Nanobody edits against an OmpR/PhoB-type domain protein

The starting design is a 118-residue nanobody modelled against an OmpR/PhoB-type domain-containing protein from Enterobacteriaceae, where it sits on a surface of strands and loops.

Target sequence: MEYQLHGFMIGREIFLDINEARIFRLPVNKMDSVISFCGVFFNRTMLHLFVYLLVNARSQYVSKDELLINVWEKNELCASTQRLSKVVKNLNNKLSLLGLPKNSIVCVKGSGYILALDDIQPLYSVVDNVDYQYRYR

Starting nanobody: ELQLVESGGGLVQAGGSLTVSCAASGFTISNLYLHWSRQAPGKERELVATILSNSVLAYADTVKGRFTISRDNAKNTLYLQMNSLKPEDTAMYYCARAGRSGGGGAYWGQGTQVTVSG

Numbering is sequential along each chain, not by antibody convention. In the binder's CDR2, L52, V56 and A58 rest against target F15, H6 and L123 respectively, while Y59 pairs its backbone with target Y124. The framework adds contacts with target Y3, Q121, L123 and Y124. Y33 in CDR1 meets target P27 and F37, and R100 in CDR3 meets target E13. Every structure and outcome here is a computed view of the interface, not a laboratory measurement. Each mutant is made from and compared with the working design, the best one so far.

Evaluate L52Y/S53T: better binder, worse binder, or equivalent? A far worse binder, by prediction. In CDR2, L52 lies against target F15 and S53 grazes target F24 and F37, but the mutant cannot be placed reliably. Larger side chains may crowd this aromatic patch, though neither edit can be blamed alone. The start remains the working design.

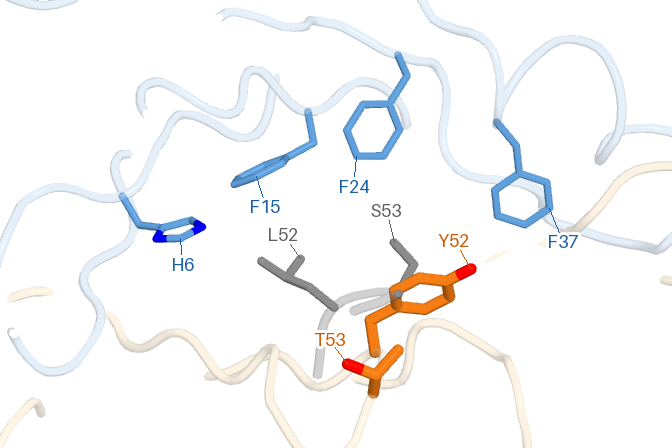
L52Y/S53T is laid onto the earlier pose near target H6, F15, F24 and F37, with old side chains gray, new ones orange and target residues blue. Only one of the repeated predictions is pictured each time, with dashes for its possible hydrogen bonds; the description keeps to bonds found in a majority of the models.

How would you characterise the impact of N54G on the bound state? Its predicted stability is about the same. This CDR2 position loses faint contacts with target D17 and E20, the pose shifts, and binder Y33 gains target F24. The asparagine seems to contribute little, and the edit is not kept.

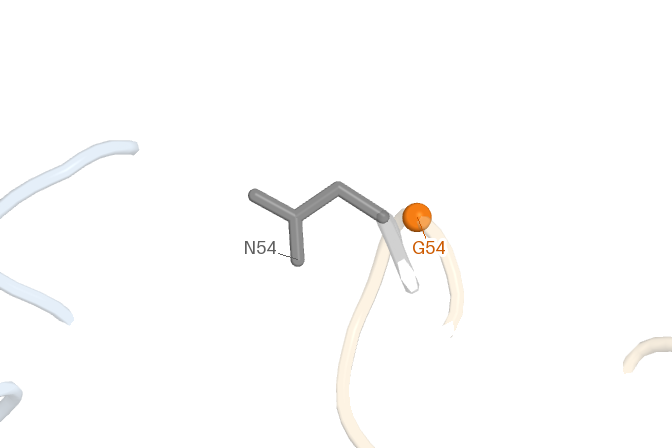
N54G is shown with the old binder laid onto the new pose.

Is L57W/Y59V/G99D a gain-of-affinity combination? No, it sharply reduces predicted affinity. Binder L57 skims target Y124 and S125, binder Y59 holds target Y3 and Y124, and G99 in CDR3 lies near target R12, E13 and V28. The mutant has no dependable placement. Added bulk, a lost ring or an acid near target E13 could each be responsible. All three edits are dropped.

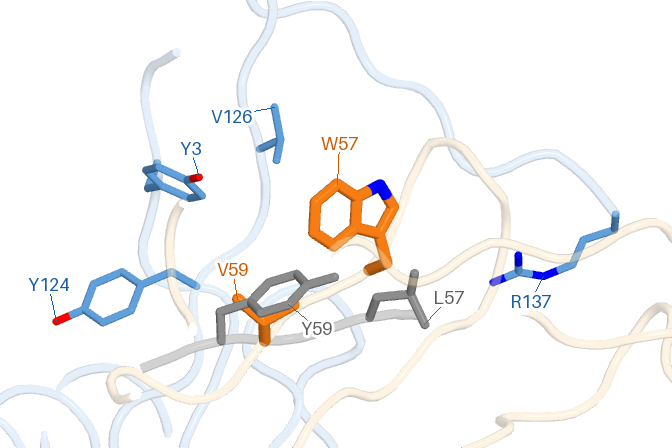
Y59V and L57W are shown with target Y3, Y124, V126 and R137.

Does S53A make a better, worse or equivalent binder? A better one, as modelled. Removing the CDR2 hydroxyl ends light contacts with target F24 and F37. The pose shifts, binder R45 gains a backbone hydrogen bond to target R12, and binder Y33 leaves target P27. Alanine has no steady partner, so the benefit is probably indirect. S53A joins the working design.

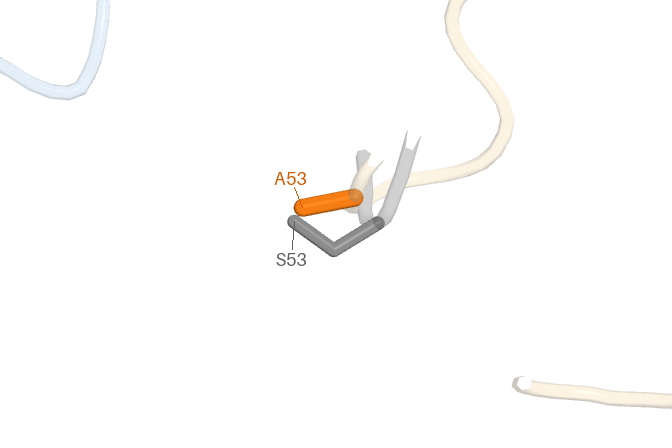
S53A is shown with the old binder laid onto the new pose.

What does G104K do to the bound state? Its computed stability is essentially unaltered. Neither glycine nor lysine at this CDR3 position holds the target steadily. A shifted pose brings binder L32, Y33 and A98 against target N29, P27 and L26 respectively, without evident benefit. The edit is left out.

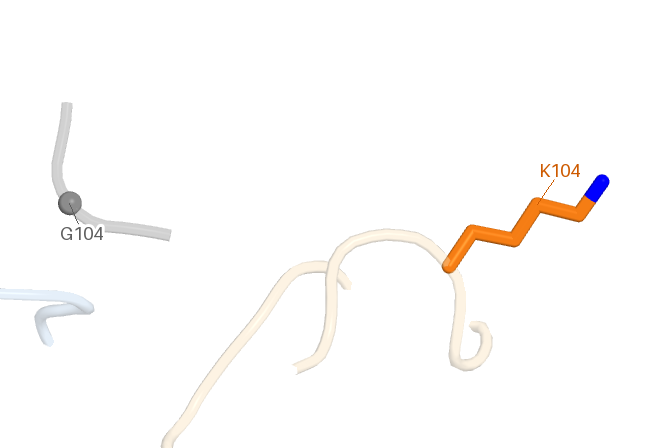
G104K is shown with the old binder laid onto the new pose.

Does R100G/S101P raise affinity? No, predicted affinity falls. In the working design, these CDR3 residues brush target S36 and F37. Afterwards G100 only grazes target V28 and P101 has no steady partner, although the shifted binder gains contacts with target K30 and P27. Glycine loosens a backbone and proline restricts it, so altered loop shape may be the cost. Neither edit is kept.

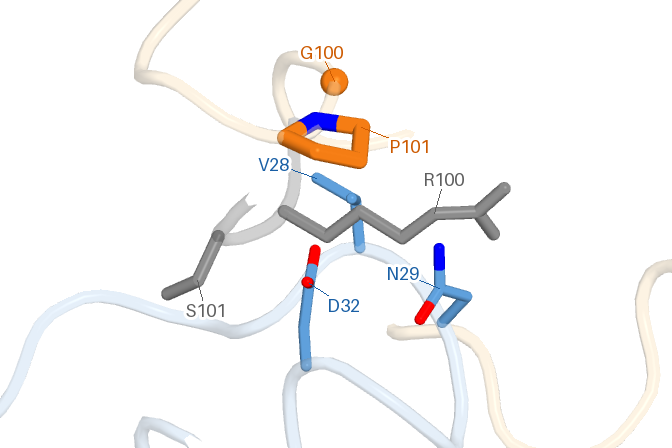
R100G/S101P is shown with target V28, N29 and D32, the old binder laid onto the new pose.

Evaluate G103S: better, worse, or equivalent? The predicted binder is worse. The CDR3 glycine has no lasting contact, whereas serine just reaches target C38 and binder A106 gains target P27. These contacts do not explain the loss. The glycine stays.

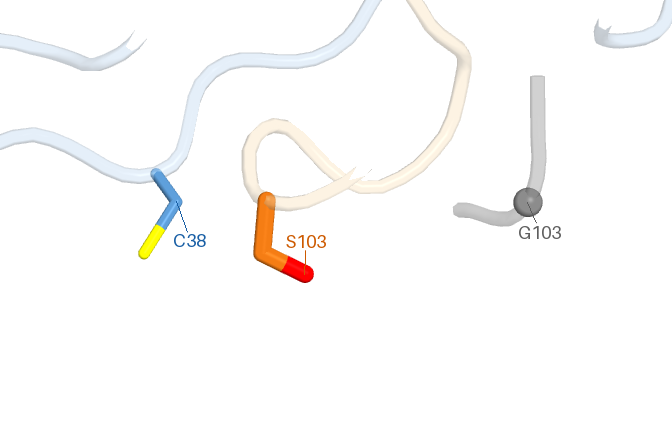
G103S is shown with target C38, the old binder laid onto the new pose.

How does A58V/S101Y affect the bound state? The modelled complex is stabilised. In CDR2, A58 only skims target L123 and Y124, while valine settles against target H6 and L123. In CDR3, position 101 trades a faint touch on target F37 for packing against C38. Binder H35 gains target V28, and binder V56 loses target H6. Both larger side chains may improve the fit, and both are carried forward.

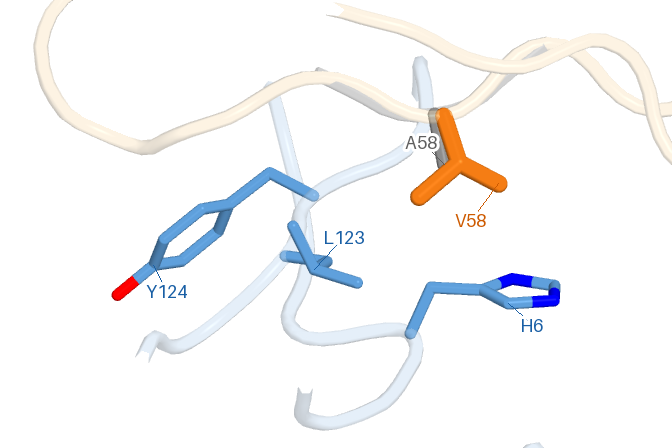
A58V is shown with target H6, L123 and Y124.

Is the reversal V58A a gain-of-affinity substitution? No, predicted affinity drops steeply. Alanine keeps target L123 but loses H6. The pose shifts, and despite some new contacts, binder Y33, H35 and E44 lose their holds on target R22, V28 and R12 respectively. With binder Y101 still present, this isolates the value of valine, whose branch probably fills the space between target H6 and L123. V58 stays.

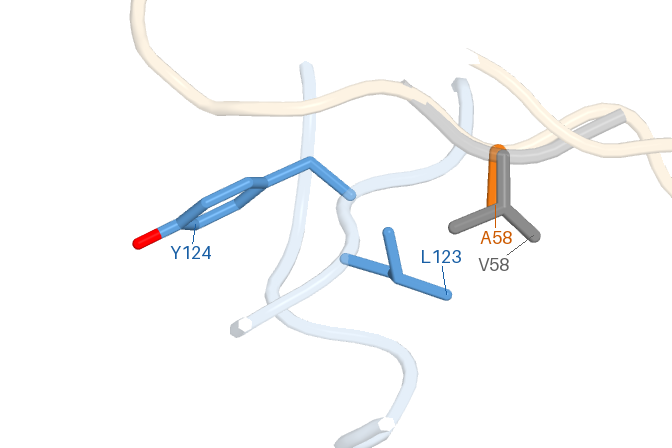
V58A is shown with target L123 and Y124, the old binder laid onto the new pose.

Is the V58G mutant a better, worse or equivalent binder? It is predicted to be far worse. Glycine merely brushes target L123 and Y124, and the binder adopts a different pose. As with alanine, there seems to be too little side chain to bridge target H6 and L123. The edit is discarded.

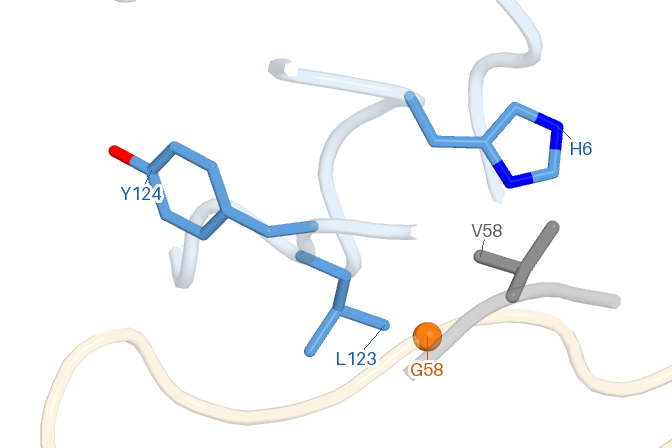
V58G is shown with target H6, L123 and Y124.

What is the impact of V58Y on the bound state? The modelled complex is strongly destabilised. Valine's fit against target H6 and L123 gives way to an uncertain placement of the whole binder. Tyrosine is probably too large for a site that appears to need a medium-sized hydrophobic group. The working design keeps valine.

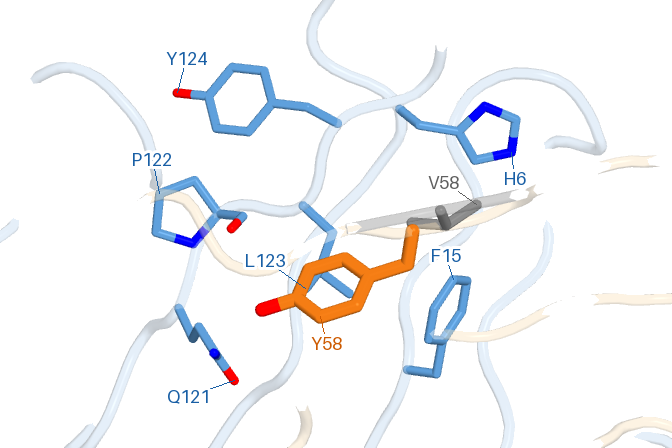
V58Y is laid onto the earlier pose near target H6, F15, L123 and Y124.

Is Y33L a gain-of-affinity substitution? Yes, predicted affinity improves. The CDR1 tyrosine hydrogen-bonds to target R22 and leans on F24, while leucine gives up that bond and contacts both target F24 and L26. Binder T50 also gains target F15, and binder D61 pairs its backbone with target P122. A smaller, nonpolar side chain apparently suits this hydrophobic patch. Y33L is carried forward.

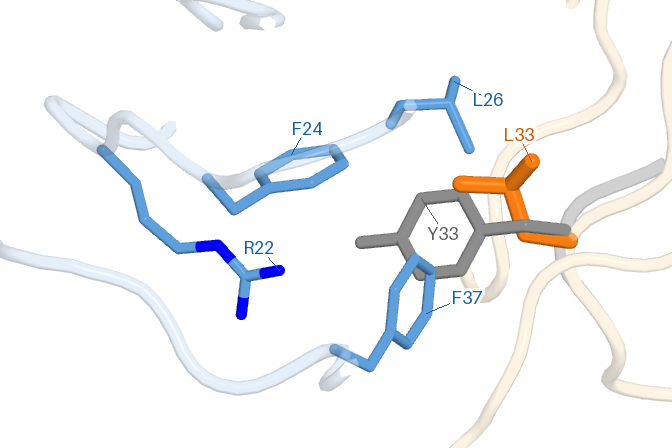
Y33L is shown with target R22, F24, L26 and F37.

Evaluate V56G/G99P/Y101P: better, worse, or equivalent? A better binder is predicted. CDR2 position 56 loses slight contacts with target H6 and S125. In CDR3, P99 presses against target I35, S36 and F37, where glycine only grazes the first two, and position 101 moves from target S36 and C38 to F37. Binder A106 and W108 gain hydrogen bonds to the target backbone at I35 and P27, and binder L47 reaches target M9. Binder E44 no longer lies near the like-charged target D119, though the bond to target P122 and binder L52's contact with target H6 are lost. The prolines may hold CDR3 in a fitting shape, but no edit is tested alone. All three are kept.

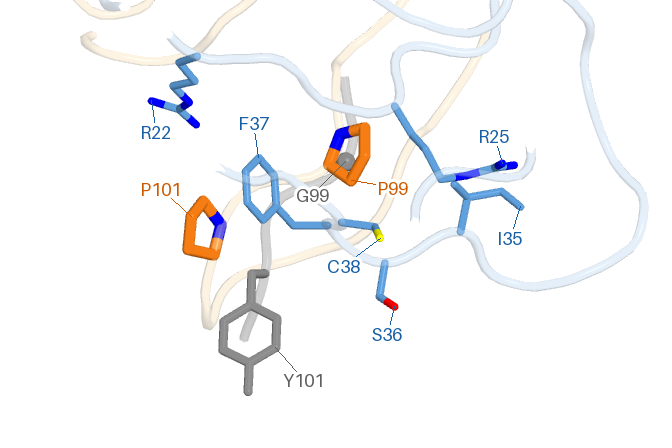
G99P and Y101P are shown with target R22, R25, I35, S36, F37 and C38.

How would you characterise the effect of L33Y/V58G on the bound state? It is greatly destabilised in the prediction. Binder L33 covers target F24 and L26, and binder V58 covers target H6 and L123, whereas the mutant finds no convincing pose. Both incoming residues fare worse in earlier single comparisons, so both plausibly contribute. Neither is adopted.

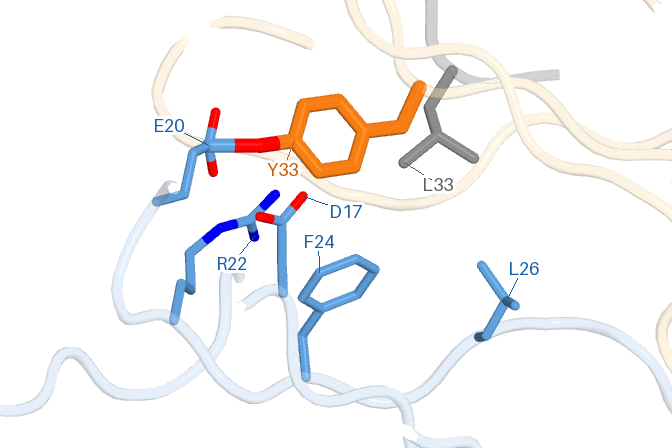
L33Y is shown with target D17, E20, R22, F24 and L26.

Does L52H/Y59V/P101W increase affinity? No, computed affinity is much lower. Binder L52 and P101 lie against target F15 and F37, and binder Y59 pairs with the backbone of target Y124. The mutant's position is too uncertain to assign contacts. Added polarity, disturbed backbone pairing or excess bulk might each matter. The edits are set aside.

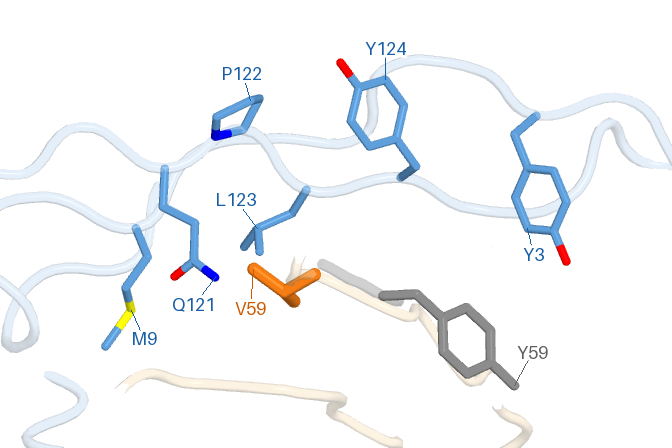
Y59V is laid onto the earlier pose near target Y3, M9, L123 and Y124.

The best design overall carries Y33L/S53A/V56G/A58V/G99P/S101P. It is predicted to bind far better than the start, with a confidently modelled interface.

Final nanobody: ELQLVESGGGLVQAGGSLTVSCAASGFTISNLLLHWSRQAPGKERELVATILANSGLVYADTVKGRFTISRDNAKNTLYLQMNSLKPEDTAMYYCARAPRPGGGGAYWGQGTQVTVSG

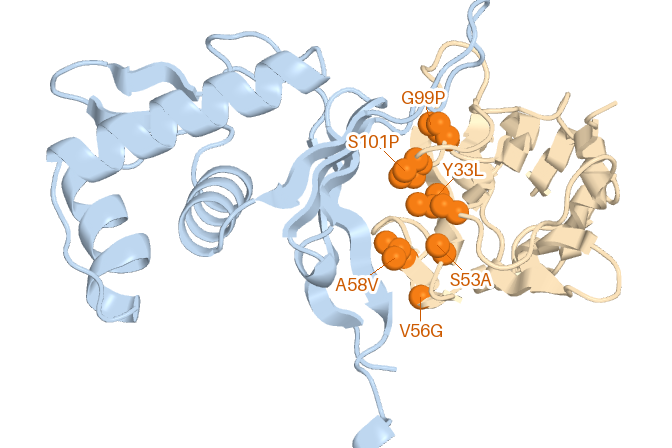
The final complex is shown with the target pale blue, the binder pale orange and side chains that differ from the start as orange spheres.

What does this target want from a binder? The predictions favor compact hydrophobic side chains, most clearly binder V58 against target H6 and L123, and binder L33 against target F24 and L26. They also favor alanine over serine at binder position 53 and, as a set, G56 with P99 and P101, the prolines lying along target I35 to F37. The favored interface keeps binder L47 and L52 against target F15, a salt bridge from binder E44 to target R12, and hydrogen bonds from binder Y59, A106 and W108 to the target backbone. In the binder, the predictions argue against tiny residues or a bulky ring at 58, tyrosine at 33 and serine at 103. They also suggest caution in replacing L52 or Y59, although those losses appear only alongside other edits.